# Side-chain swaps at the interface of a minibinder and a winged helix protein

The binder covers a largely helical surface on a winged helix DNA-binding protein from Candidatus Naiadarchaeales. Leucine, phenylalanine, proline and methionine side chains form a hydrophobic patch there, bordered by charged residues and histidines.

Target sequence: MPAKSEKSELEALFFRDKPARLLVHIKKEHRSYASVLSRQINATYAHTKEILDRMHSLGLVTFSKTGRTKYVTLTPVGKDLAEHFEALIFKRMGSK

Starting binder, 63 residues: MSEEEMRELIAYAKELLEKFPDNPFLKEIFDSILEEYKQNPEKGEALMIAFAMFLAMLLEEQQ

The binder meets this surface with its second and third helices. Helix 3 lies across target Pro19, Leu58 and Leu81 and reaches Arg54 and Asp80, while helix 2 runs along target His84, Phe85 and Leu88. All structures and changes in binding described here are computed, and none is measured. Each mutant carries one swap and is compared with the current lead, initially the starting binder.

## Helix 3, from target Asp80 to Arg54

The K43E swap is expected to reduce affinity. Binder Lys43, early in helix 3, rests against target Asp80 and forms a salt bridge with it, whereas glutamate keeps no stable contact with the target. The likely cause is the charge reversal, which replaces an attractive pair with neighboring acids. Lys43 stays.

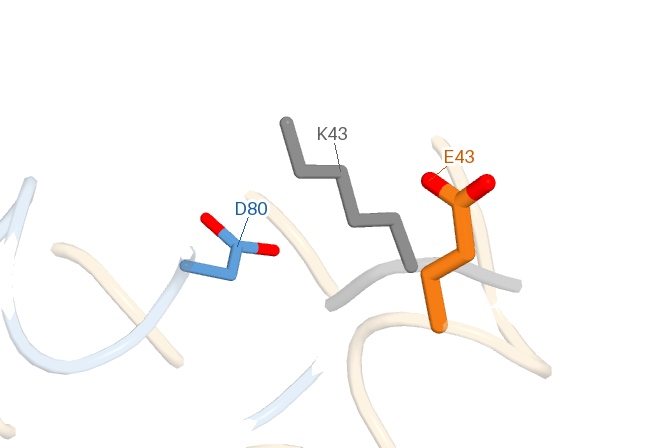
K43E beside target Asp80, with the old side chain in gray, the new one in orange and target residues in blue. These views use one predicted model apiece and draw its polar contacts as dashes; only those that persist from model to model count as bonds in the text.

With E61M, near the end of helix 3, the modelled interaction gets stronger. Binder Glu61 touches target Pro19, hydrogen-bonds to His47 and forms a salt bridge with Arg54. Methionine gives these up and lies against target Glu50 and Ile51, while binder Phe54 loses touch with target Leu60. A flexible nonpolar side chain on Ile51 may be worth more than polar bonds that compete with water. This mutant becomes the current lead.

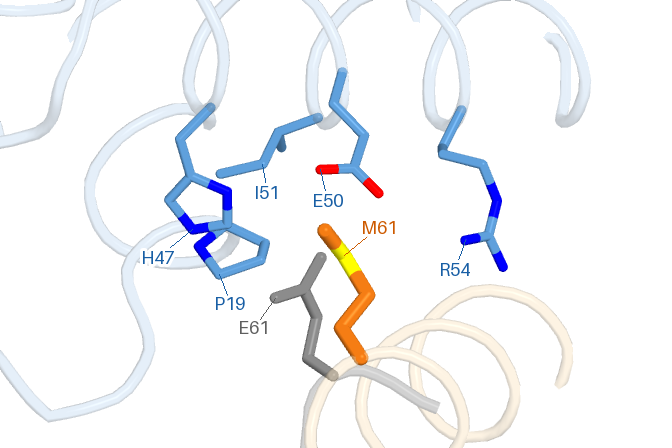
E61M with target Pro19, His47, Glu50, Ile51 and Arg54.

M57Q is computed to be highly unfavorable. Binder Met57, one turn back along the helix, sits among target Pro19, Arg54, Met55 and Leu58, and with glutamine the binder can no longer be placed reliably on the target. The side chains are similar in length, so the probable problem is a polar amide in mostly nonpolar surroundings. Met57 is retained.

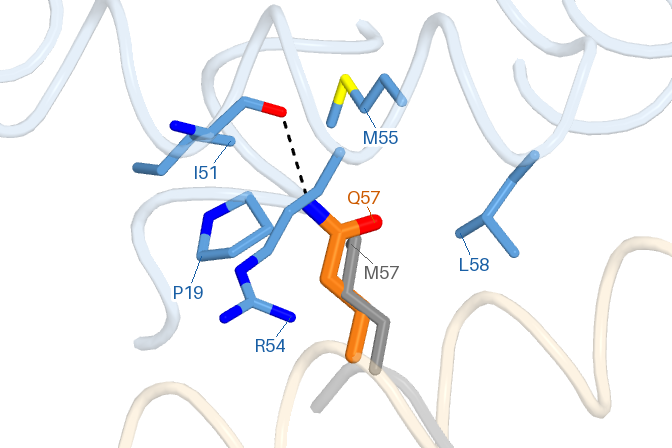
M57Q with target Pro19, Ile51, Arg54, Met55 and Leu58.

## Around target His84 and Leu81

The modelled interaction weakens with E36D. Binder Glu36, in helix 2, only grazes target His84, while the shorter aspartate contacts it and forms a hydrogen bond. Elsewhere, however, binder Lys43 loses its close packing on target Asp80, and binder Leu58 no longer touches target Asp17. These losses may outweigh the new bond, and the swap is dropped.

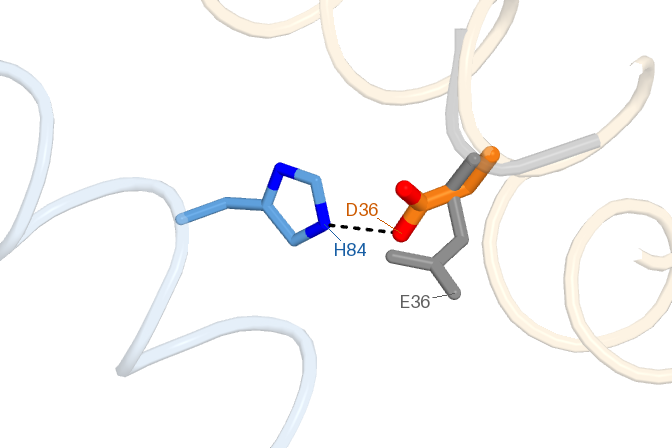
E36D next to target His84.

L47F is expected to reduce affinity sharply. Binder Leu47, in helix 3, fits against target Asp80, Leu81 and His84, but the phenylalanine mutant yields no dependable binding arrangement. A rigid aromatic ring is probably too bulky for this space, and the current lead is unchanged.

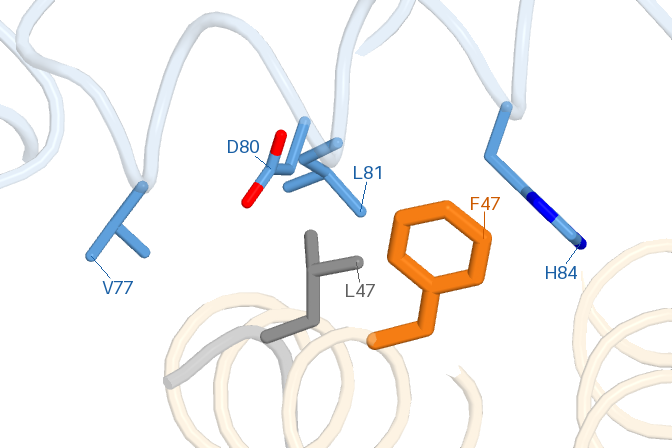
L47F with target Val77, Asp80, Leu81 and His84.

At the same position, L47T is computed to be favorable. Threonine keeps the contact with target Leu81 and gives up those with Asp80 and His84. Binder Glu36 now rests against His84 and hydrogen-bonds to it. Taken with the phenylalanine result, this suggests that a smaller side chain relieves crowding and lets a neighbor engage the histidine. The mutant, carrying Met61 and Thr47, becomes the current lead.

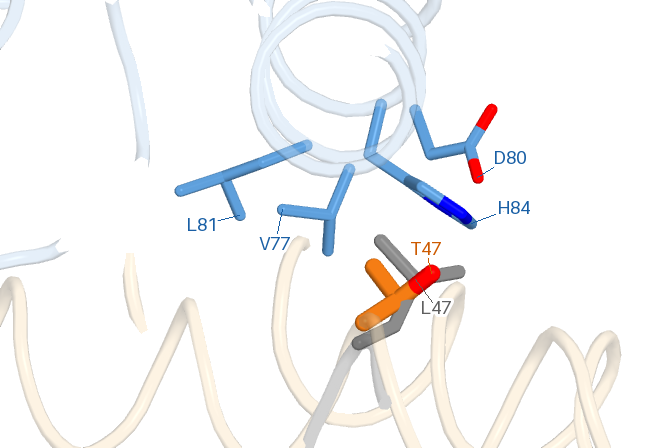
L47T with target Val77, Asp80, Leu81 and His84.

## Helix 2 and the edges of the patch

L26F leaves predicted affinity about the same. Leucine and phenylalanine at this helix 2 position both lie against target Phe85, although in the mutant binder Phe54 loses contact with target Leu23. The larger ring finds no new partner, and Leu26 is kept.

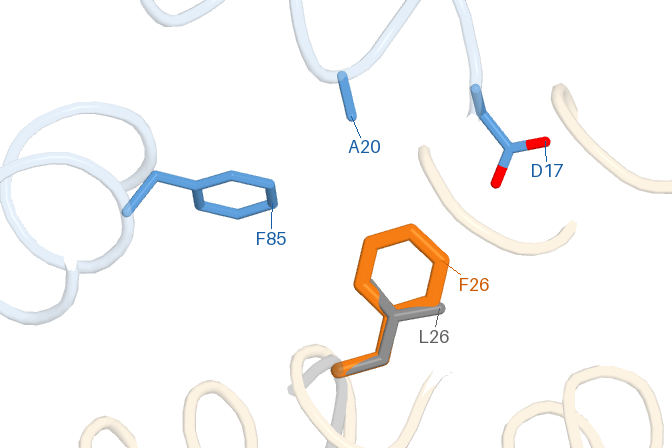
L26F with target Asp17, Ala20 and Phe85.

K43R is computed to be neutral. Arginine preserves the lysine's packing and salt bridge with target Asp80 and adds a salt bridge to Glu83. Positive charge appears to suit the site, but the added pairing, probably exposed to water, brings no clear benefit. The current lead keeps its lysine.

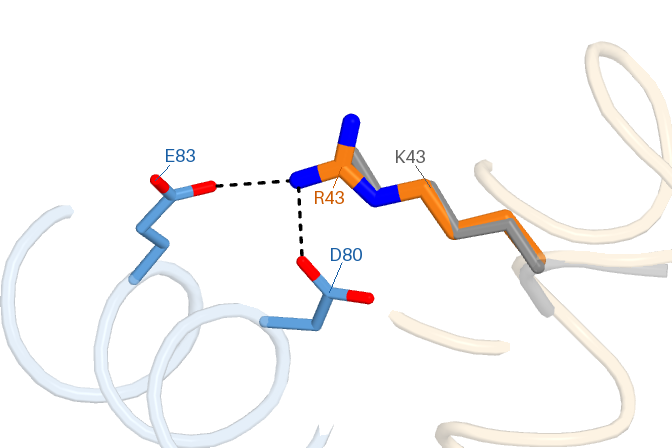
K43R facing target Asp80 and Glu83.

The modelled interaction also holds steady with E28L. Binder Glu28, in helix 2, touches target Leu88 and forms a salt bridge with Arg92; leucine retains only the Leu88 contact. Better nonpolar packing may offset the lost charge pair, or the pair may contribute little. The swap is not carried forward.

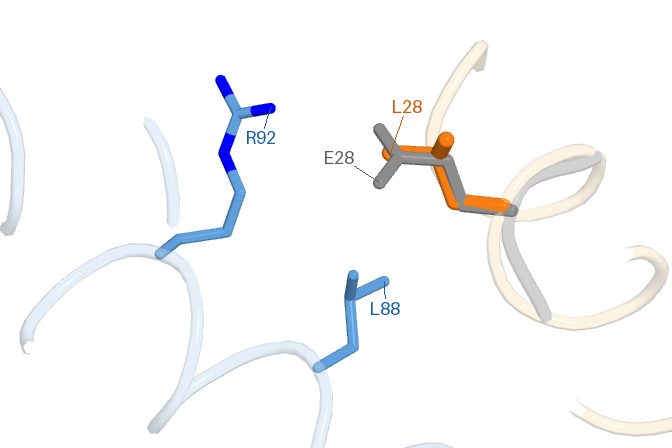
E28L with target Leu88 and Arg92.

D22G is expected to make little difference to affinity. Binder Asp22, in the loop before helix 2, only brushes target Arg16, and glycine has similarly faint contact with target Leu13. The position seems too peripheral to matter much, and Asp22 remains.

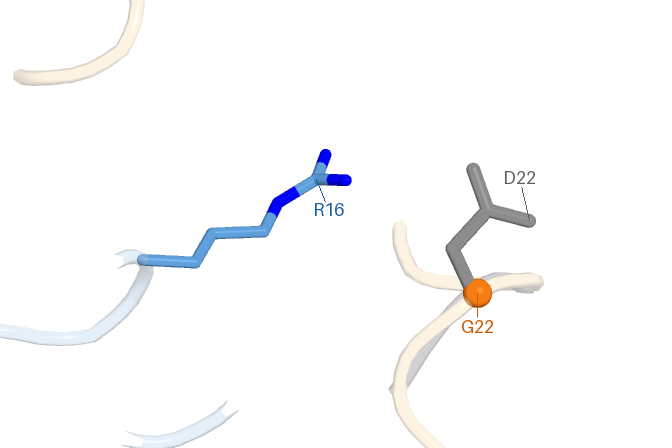
D22G near target Arg16.

## The middle of the patch and its Asp80 border

With F54G, the modelled interaction becomes much weaker. Binder Phe54 projects from helix 3 onto target Pro19, Ala20, Leu23, Leu81 and Phe85, and the glycine mutant has no trustworthy placement on the target. Removing the ring presumably leaves a hydrophobic cavity, and glycine may also loosen the helix. Phe54 stays.

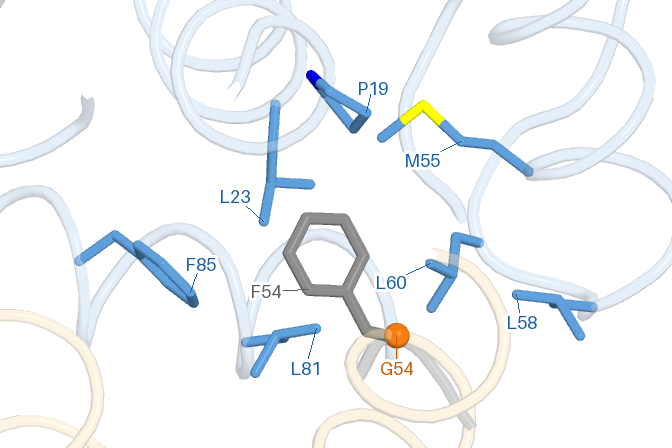
F54G, overlaid on the earlier design's pose, with target Pro19, Leu23, Met55, Leu58, Leu60, Leu81 and Phe85.

I29V produces no appreciable change in predicted affinity. Binder Ile29, in helix 2, touches target His84, Phe85 and Leu88, whereas valine, one carbon smaller, reaches only Phe85. That remaining hydrophobic contact may be sufficient. The current lead retains isoleucine.

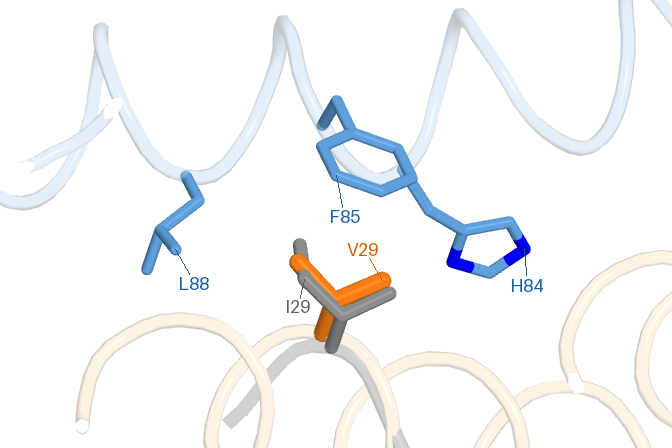
I29V with target His84, Phe85 and Leu88.

K43Y is computed to be unfavorable. Tyrosine still lies against target Asp80, but a hydrogen bond replaces the salt bridge. Because arginine is tolerated here while glutamate and tyrosine both do worse, the site appears to need positive charge more than contact alone. Lys43 is again kept.

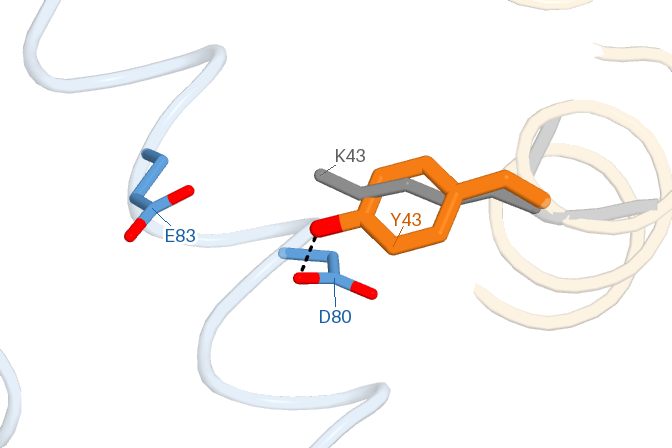
K43Y with target Asp80 and Glu83.

## The start of helix 2, by target Phe85 and Arg92

F25D is expected to enhance affinity. In the current lead, binder Phe25 touches target Leu13, Phe14 and Leu88. Aspartate keeps Leu88, exchanges the others for Phe15, and forms a salt bridge with Arg92. Binder Glu28 also gains a salt bridge to target Lys91, while binder Phe51 loses contact with target Phe85. The gain plausibly comes from matching acidic side chains to this basic edge of the target. The mutant becomes the current lead, with Asp25 joining Thr47 and Met61.

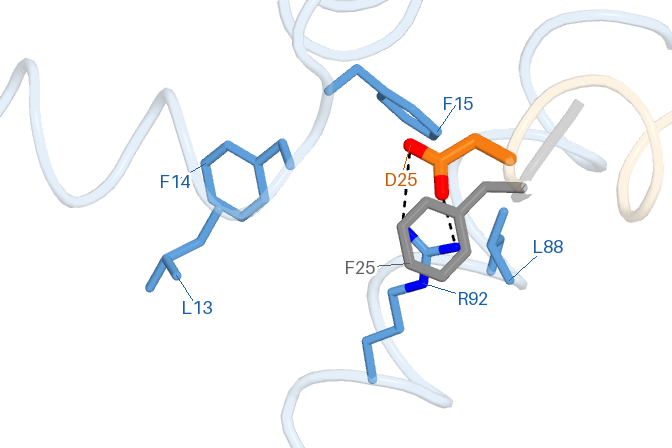
F25D with target Leu13, Phe14, Phe15, Leu88 and Arg92.

Repeated next to Asp25, L26F is computed to be neither favorable nor unfavorable. Both side chains again rest on target Phe85, and this time binder Phe51 regains its contact with Phe85 as well. Either hydrophobic residue seems adequate, and leucine stays.

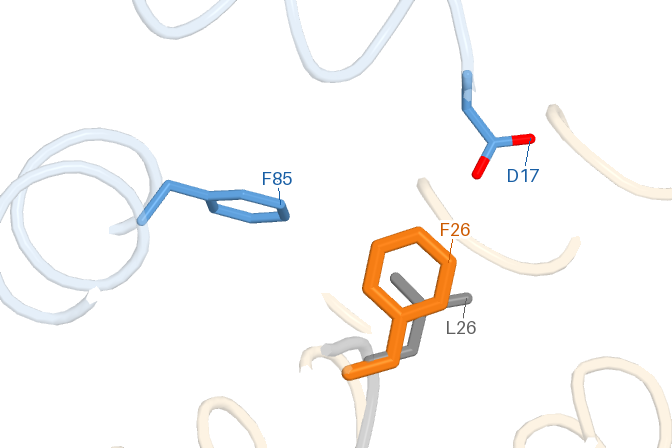
L26F in the Asp25 background, with target Asp17 and Phe85.

## Helix 3 along target Leu58 and Pro19

With M53A, the modelled interaction is essentially unchanged. Binder Met53 touches target Leu58, and alanine still does so, while binder Phe51 recovers its contact with target Phe85. Most of the methionine side chain appears dispensable, but shortening it offers no advantage and the swap is not adopted.

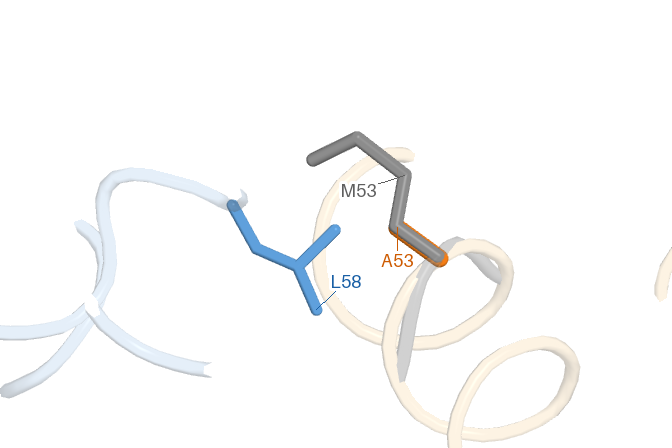
M53A beside target Leu58.

L58F is expected to lower affinity substantially. Binder Leu58 lies against target Asp17 and Pro19, and phenylalanine keeps those contacts and extends to Ala20. The contacts alone do not explain so large a loss, although the ring may fit this spot poorly. The binder keeps Leu58.

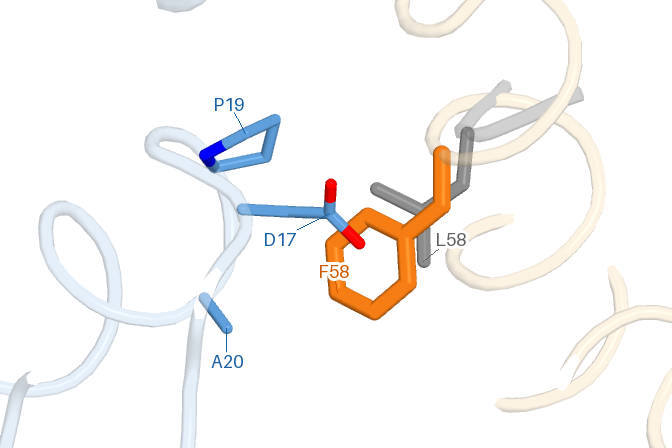
L58F with target Asp17, Pro19 and Ala20.

## The complete interface

The best design overall combines E61M, L47T and F25D. Its predicted binding is far stronger than that of the starting binder, and its interface is modelled with confidence.

Final binder: MSEEEMRELIAYAKELLEKFPDNPDLKEIFDSILEEYKQNPEKGEATMIAFAMFLAMLLEMQQ

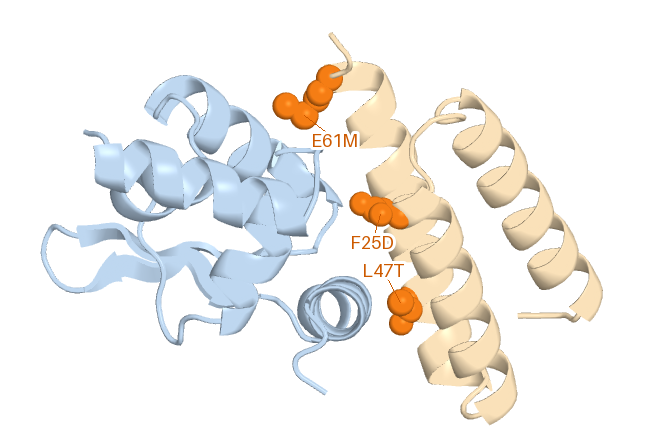
The whole final complex, with the target in pale blue, the binder in pale orange and the side chains that differ from the start as orange spheres.

The predictions favor a binder that fills the target's hydrophobic patch from helix 3. Binder position 54 calls for a large nonpolar side chain, here phenylalanine, spanning target Pro19, Ala20, Leu23, Leu81 and Phe85. Methionine suits binder position 57, against target Met55 and Leu58, and position 61, against target Ile51. Size matters alongside these anchors: threonine is preferred at binder position 47, over target Leu81, and leucine at binder position 58, over target Pro19.

At the edges, the predictions favor complementary charge, with lysine or arginine at binder position 43 facing target Asp80 and aspartate at binder position 25 facing target Arg92. Glutamate is preferred to aspartate at binder position 36, beside target His84. Binder positions 22, 26, 28, 29 and 53 tolerate the swaps tried.

The computed liabilities on the binder are glycine at 54, a polar amide at 57, phenylalanine at 47 or 58, and loss of the positive charge at 43. An added hydrogen bond, salt bridge or nonpolar contact is not enough by itself to raise predicted affinity for this target.